Side-chain swaps in a minibinder against a cullin N-terminal domain

The target was a cullin N-terminal domain-containing protein from an unclassified Rotaria, and the sequence used may represent a single domain of it.

Target sequence: MAMKVWQLVFFQRLSRQVTLVCLQLINAERQNEVINTQLISQVIQSYIDLGFTANPSILENNHQITSPALTIYKDYFEEQFLQETKQFYRLKAANLLAHSSVTEYLIQVAQCLDEETYRIQSYLHPSTSASLMETVEKVLICDHLEAIYTEAKALLRNEKHSGM

The binder was an 80-residue miniprotein that met the target with two helices.

Starting binder sequence: DSPEERRKKLVISIAEEIHDVFLSFMKYFWQYVKLMIRIARNGNGDHAEENARERAFLGRKQGELGARIAALLAEPARAQ

Folding the sequences together gives this model.
Amino acid sequence: MAMKVWQLVFFQRLSRQVTLVCLQLINAERQNEVINTQLISQVIQSYIDLGFTANPSILENNHQITSPALTIYKDYFEEQFLQETKQFYRLKAANLLAHSSVTEYLIQVAQCLDEETYRIQSYLHPSTSASLMETVEKVLICDHLEAIYTEAKALLRNEKHSGM
Amino acid sequence: DSPEERRKKLVISIAEEIHDVFLSFMKYFWQYVKLMIRIARNGNGDHAEENARERAFLGRKQGELGARIAALLAEPARAQ
């Protein structure tokens, strides 16, 4: 009994530290550093495999839509990943808006969305897709709609006046 | 080969080693979980001493690999 509880607490602390290091690697990749994405994929898969092993009742409830097997992945990786992603793109948006036209900004936003789609396909679990894309769209687009609209409106007005 | 580029590559390399060691830790943790489930379902039977030895071995490997990860987590701060 006591050894089982201690090993669970040890696992929880160790895996949270490993997750933080994993998130640092993902942010380095967002900044164009080369990383070993296979290792990240294997860590994520190990969280998912452990969720299936630790909860055998999931295999017996085959008709359930939501799966408790993803609880470890979501608790130990996904929640922190989404918070780090939000923080990363808030900073990126602020920098880009301060130094770029809205047209240049929107090109960068499209590239960021493509890159995050690639990460989902490469090493993230597919269940994260909706939350990730919603997070990035909110931070890069929805939170800045007024600035985007104002400059787009000014560009249309200038095109009318210049004619060319 | 700037000092800053070498430092970033070192930090990435340490982080990747941490994940590699963690995958080994997960192998032994997985075997430990399977052993505990088997014992819970079937009891020890005639294998009580063997199960105790296996549990002790798996615990030692988990502890060794966890300690290695802790040391690797400290390396970037110590390198500065």
């Amino acid at each position: 009994m006591a050894m089982k509880v201690w090993q669970l607490v040890f696992f929880q602390r160790l895996s949270r530290q490993v997750t933080l290091v994993c998130l640092q690697l993902i942010n380095a990749e967002r900044q164009n550093e080369v990383i070993n994405t296979q290792l990240i994929s294997q860590v994520i898969q190990s969280y998912i495999d452990l969720g299936f092993t630790a909860n055998p009742s999931i295999l017996e409830n085959n008709h359930q839509i939501t799966s408790p097997a993803l609880t470890i992945y979501k608790d130990y990786f996904e929640e922190q990943f989404l918070q780090e992603t939000k923080q990363f793109y808030r900073l990126k948006a602020a920098n880009l808006l301060a130094h770029s036209s809205v047209t240049e900004y929107l090109i960068q936003v499209a590239q960021c969305l493509d890159e995050e789609t690639y990460r989902i396909q490469s090493y993230l679990h597919p269940s994260t897709s909706a939350s990730l894309m919603e997070t990035v769209e909110k931070v890069l687009i929805c939170d800045h709609l007024e600035a985007i609209y104002t400059e787009a409106k000014a560009l249309l007005r200038n095109e009318k006046h210049s004619g060319m | 080969d700037s000092p800053e580029e070498r430092r970033k590559k070192l930090v990435i390399s340490i982080a990747e080693e941490i994940h590699d060691v963690f995958l080994s830790f997960m192998k032994y943790f997985w075997q430990y979980v399977k052993l505990m489930i088997r014992i819970a379902r079937n009891g020890n039977g005639d294998h009580a001493e063997e199960n105790a030895r296996e549990r002790a071995f798996l615990g030692r490997k988990q502890g060794e690999l966890g300690a290695r990860i802790a040391a690797l987590l400290a390396e970037p701060a110590r390198a500065q």

The site was largely helical. Target residues F10, F11, L14, V18, V21, C22 and L25, together with L39, V43, Y47 and L50, formed a long nonpolar surface, bordered by K4 and Q7 at one end and a loop carrying E33 and N36 at the other. The binder's first helix lay along this surface, with its second helix at the flank.

All structures and outcomes here were computed rather than measured, each effect coming from a comparison of modelled interfaces. Every variant was made from, and judged against, the best design up to that point, called the parent sequence.

1. F29Y, in the binder's first helix, was predicted to be deleterious. The phenylalanine had rested against target F11 and L50. Tyrosine adds only a hydroxyl, but burying that group among nonpolar side chains without a hydrogen-bond partner is costly. This explanation remained an inference, because the variant could not be placed reliably on the target.

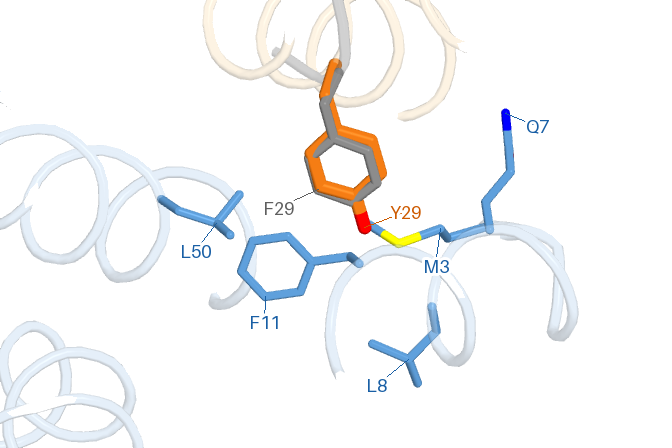
F29Y beside target M3, Q7, L8, F11 and L50, with the old side chain in gray, the new one in orange and target residues in blue. Here and below, any dashes link polar atoms that lie close in one sampled model; the text goes by what most predictions agree on, which may be fewer bonds.

2. A15W, earlier in the same helix, was predicted to be deleterious. The alanine's methyl group had met target L25, and with tryptophan there the binding geometry became uncertain. An alanine at an interface often marks a close approach between helices, and there was probably too little room for an indole ring.

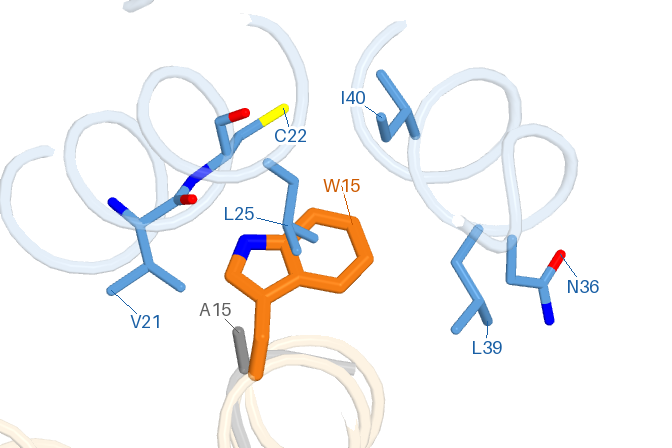
A15W overlaid on the parent's pose, near target V21, C22, L25, N36, L39 and I40.

3. The first-helix swap W30R was predicted to be neutral. Tryptophan had lain against target D49, L50 and T53. Arginine kept D49 and L50, plausibly through its long aliphatic stem, but formed no salt bridge with the aspartate. Other gains and losses may have cancelled: binder V33 reached target T53, for example, while binder E16 lost its hold on target N36. The parent sequence was retained.

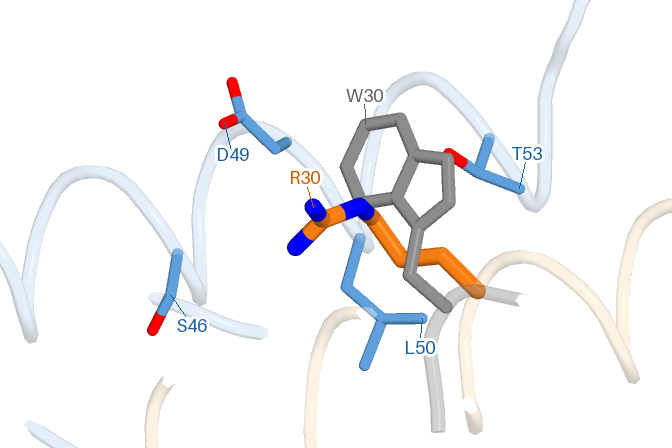
W30R with target S46, D49, L50 and T53.

4. F29D was predicted to be strongly deleterious. The swap removed the ring that had covered target F11 and L50, and no dependable model of the complex emerged. A short carboxylate would both leave a gap and carry charge into a nonpolar patch, which could explain why aspartate fared worse than tyrosine at this position.

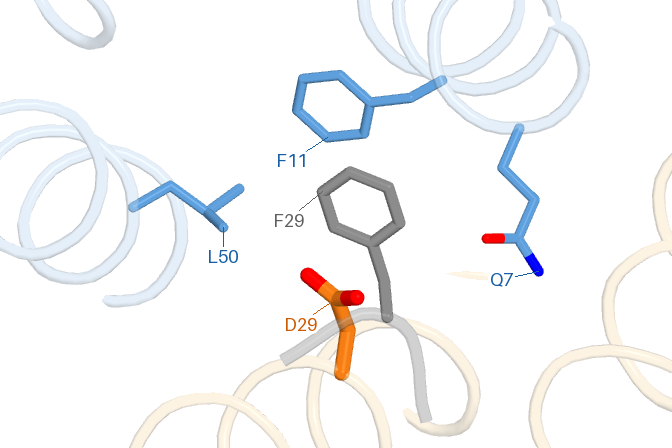
F29D with target Q7, F11 and L50.

5. Y32W+I37M+Q62E, spanning both helices, was predicted to be deleterious. Binder Y32 had leaned on target Q7 and hydrogen-bonded to it, whereas binder I37 only grazed target T53, and binder Q62 only grazed target Q7 and F10. The variant had no trustworthy placement. Losing the tyrosine's hydrogen bond was one possible cause, but the effects of the three swaps could not be separated.

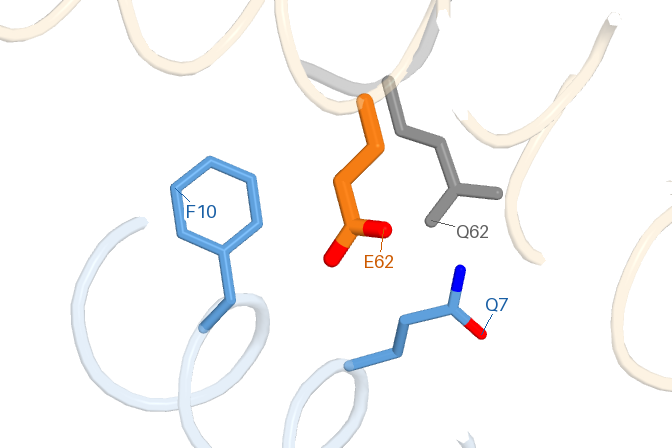
Q62E superimposed on the parent's pose, beside target Q7 and F10.

6. In the second helix, L73N was predicted to be deleterious. Leucine had sat against target Q17, and the variant's position on the target was unresolved. Asparagine offers little aliphatic surface and is a poor helix former, so it may have weakened either that contact or the helix presenting it.

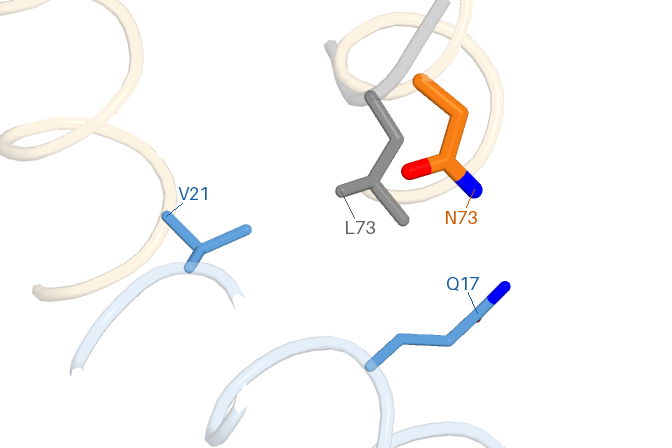
L73N overlaid on the parent's pose, beside target Q17 and V21.

7. P76L, near the end of the second helix, was predicted to be strongly beneficial. Proline had made no consistent contact with the target, while leucine reached target V21 and extended the nonpolar interface. Farther away, binder W30 gained a hydrogen bond to target T53 and lost contact with D49. Replacing proline also restores a backbone amide hydrogen, so a more regular helix may have contributed along with the new packing. This variant became the parent sequence.

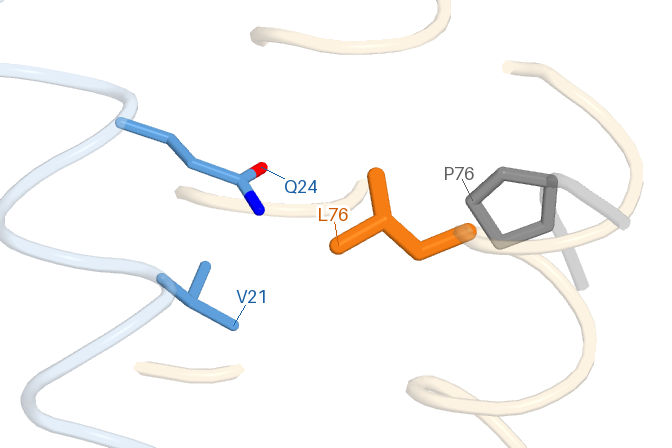
P76L with target V21 and Q24.

8. E16F, in the first helix, was predicted to be strongly deleterious. The glutamate had fitted among target L25, N36 and L39 and hydrogen-bonded to the backbone of N36. Phenylalanine might seem suited to the neighbouring leucines, but its side chain cannot make that bond, and its rigid ring may have crowded the loop. No reliable complex was obtained to distinguish these explanations.

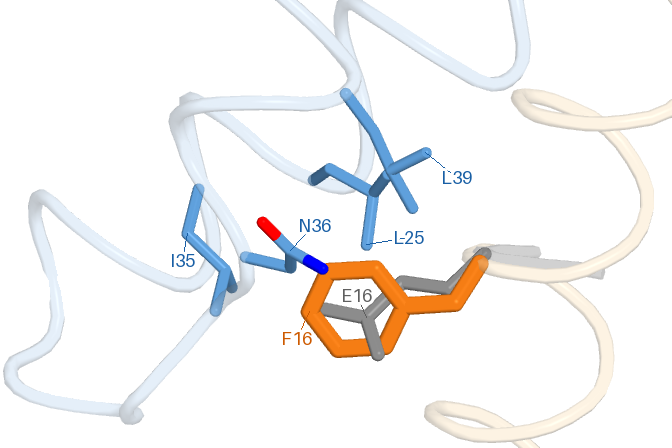
E16F superimposed on the parent's pose, among target L25, I35, N36 and L39.

9. Near the start of the first helix, K8A was predicted to be strongly deleterious. Lysine had formed a salt bridge with target E33, which alanine has neither the reach nor the charge to maintain. The variant lacked a well-defined binding mode, suggesting that this ion pair, although peripheral, helped to fix the end of the helix against the target's loop.

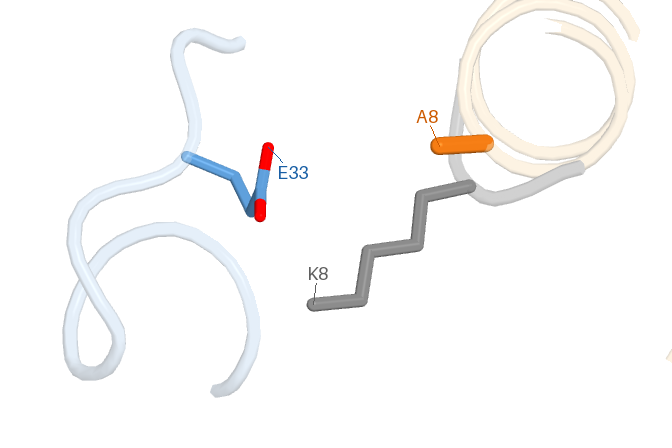
K8A overlaid on the parent's pose, opposite target E33.

10. W30I was predicted to be beneficial. In the parent sequence, this first-helix tryptophan engaged only target T53, through packing and a hydrogen bond. Isoleucine gave up the bond but touched target D49, L50 and T53. Since arginine had earlier reached D49 and L50 without benefit, the gain probably reflected the fit of a compact nonpolar side chain. The swap was carried forward with P76L.

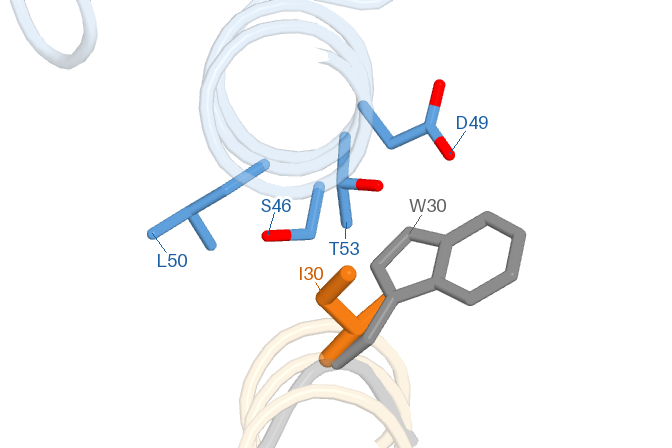
W30I with target S46, D49, L50 and T53.

11. H19V+D20T+R55E was predicted to be beneficial. In the first helix, histidine had contacted target V21, C22 and V43 and hydrogen-bonded to the C22 backbone, whereas the smaller valine settled against C22 and L39. Binder position 20 only brushed target L39, before and after. In the second helix, R55 had no persistent partner in the parent sequence, but glutamate formed a salt bridge with target K4. Binder Y32 also gained contact with target M3 and a hydrogen bond to the K4 backbone, while binder L76 lost target V21. Better charge matching and an easier nonpolar fit were both plausible causes, though neither was isolated. All three swaps entered the parent sequence.

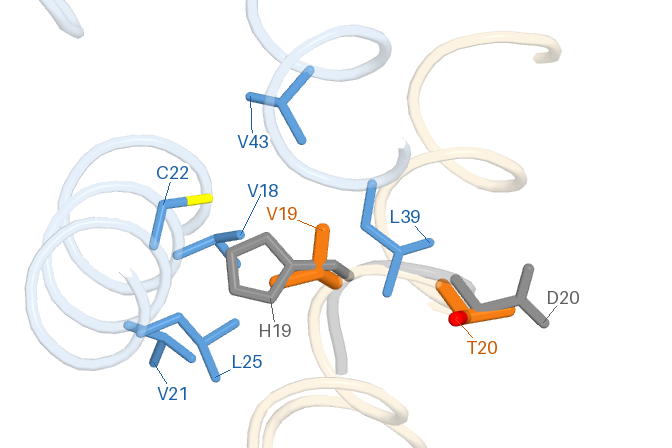
H19V+D20T with target V18, V21, C22, L25, L39 and V43.

12. The first-helix swap I18K was predicted to be deleterious. Isoleucine had touched target V21, and lysine stretched across both V18 and V21. Elsewhere, binder Q80 gained a hydrogen bond to target Q24, and binder M26 lost contact with target Y47. The contacts alone did not clearly explain the result, but holding a charged side chain against valines may have cost more in lost hydration than the added packing repaid.

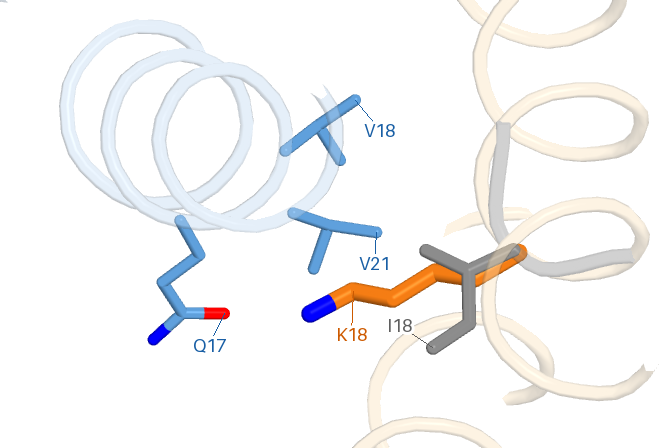
I18K with target Q17, V18 and V21.

13. E16T+V19Y+M26K, all in the first helix, was predicted to be strongly deleterious. The complex could not be modelled with confidence, and each swap carried a possible liability. Threonine was probably too short to reproduce the glutamate's bond to the target N36 backbone. Tyrosine brought a large ring to where valine had met target C22 and L39. Lysine introduced a charge where methionine had nestled among target F11, S46, Y47 and L50. No single swap could be blamed.

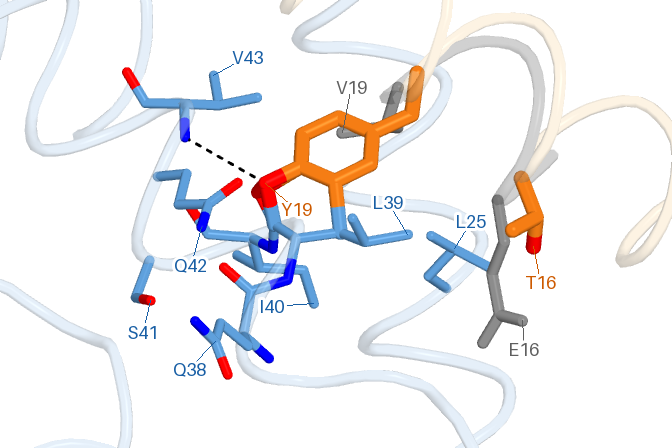
E16T+V19Y superimposed on the parent's pose, near target L25, Q38, L39, Q42 and V43.

14. I12R+F25M+I69F was predicted to be deleterious. In the first helix, I12 had contacted target A28 and E33, whereas arginine made a salt bridge with E33, a hydrogen bond to the V34 backbone and contact with I35. In the second helix, F69 kept target L14 and added V18. Methionine at binder position 25, however, retained only target L14, giving up the aromatic F10 and F11. Among other shifts, binder R41 paired with target E60, while binder I18 and V19 lost target V21 and C22, respectively, and binder Y32 lost its bond to target K4. New polar contacts at the rim apparently failed to offset poorer central packing, although the swaps were not tested singly.

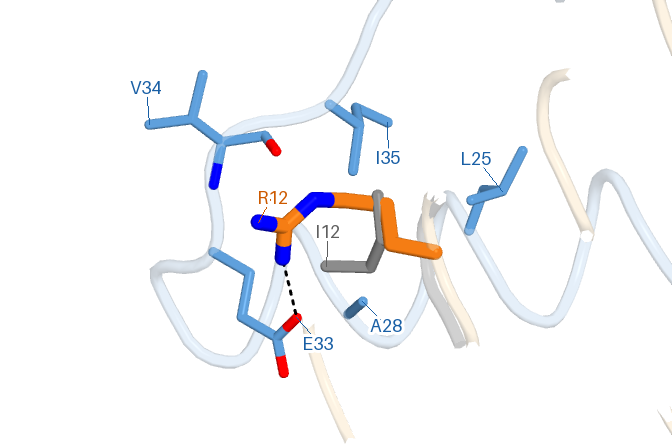
I12R with target L25, A28, E33, V34 and I35.

15. L73Q, in the second helix, was predicted to be neutral. Leucine's contact with target Q17 gave way to a glancing approach to Q17 and V21, and binder I69 picked up target V18. Glutamine is longer than asparagine and better suited to a helix, so the earlier L73N result may have reflected shape or helix stability more than polarity, though the two swaps were made in different backgrounds. The parent sequence was kept.

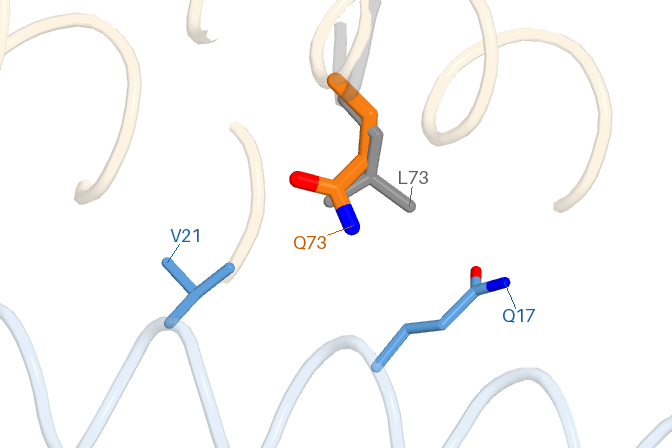
L73Q with target Q17 and V21.

The best design overall was variant 11, which carried H19V+D20T+W30I+R55E+P76L relative to the start. Together these swaps were predicted to be strongly beneficial, and the interface was modelled with confidence.

Final binder sequence: DSPEERRKKLVISIAEEIVTVFLSFMKYFIQYVKLMIRIARNGNGDHAEENAREEAFLGRKQGELGARIAALLAELARAQ

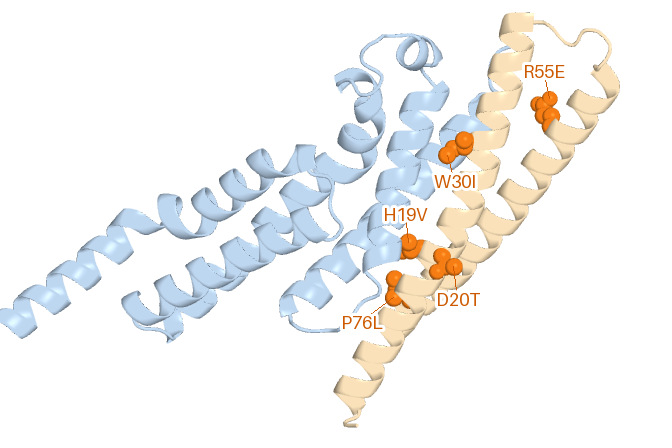
The final complex, with the target in pale blue, the binder in pale orange and the side chains that differ from the start as orange spheres.

Against this target, the predictions favored a binder helix with a continuous nonpolar face. Binder F22, F25, M26 and F29 covered the surface around target F10, F11, L14, Y47 and L50, although only F29 among them was varied alone. Alongside that core, they favored a small residue at binder position 15, a nonpolar one at 18 and a compact branched one at 30. In the second helix, leucine was much preferred to proline at 76, while 73 accepted leucine or glutamine.

At the borders, the predictions favored specific polar partners: binder K8 for target E33 and binder E16 for the target N36 backbone. Binder Y32 near target Q7, binder E55 opposite target K4 and binder V19 beside target C22 had support only from combined swaps. The changes to avoid were polar or charged groups at binder positions 18 and 29, bulk at 15, asparagine at 73 and removal of the polar anchors at 8 and 16.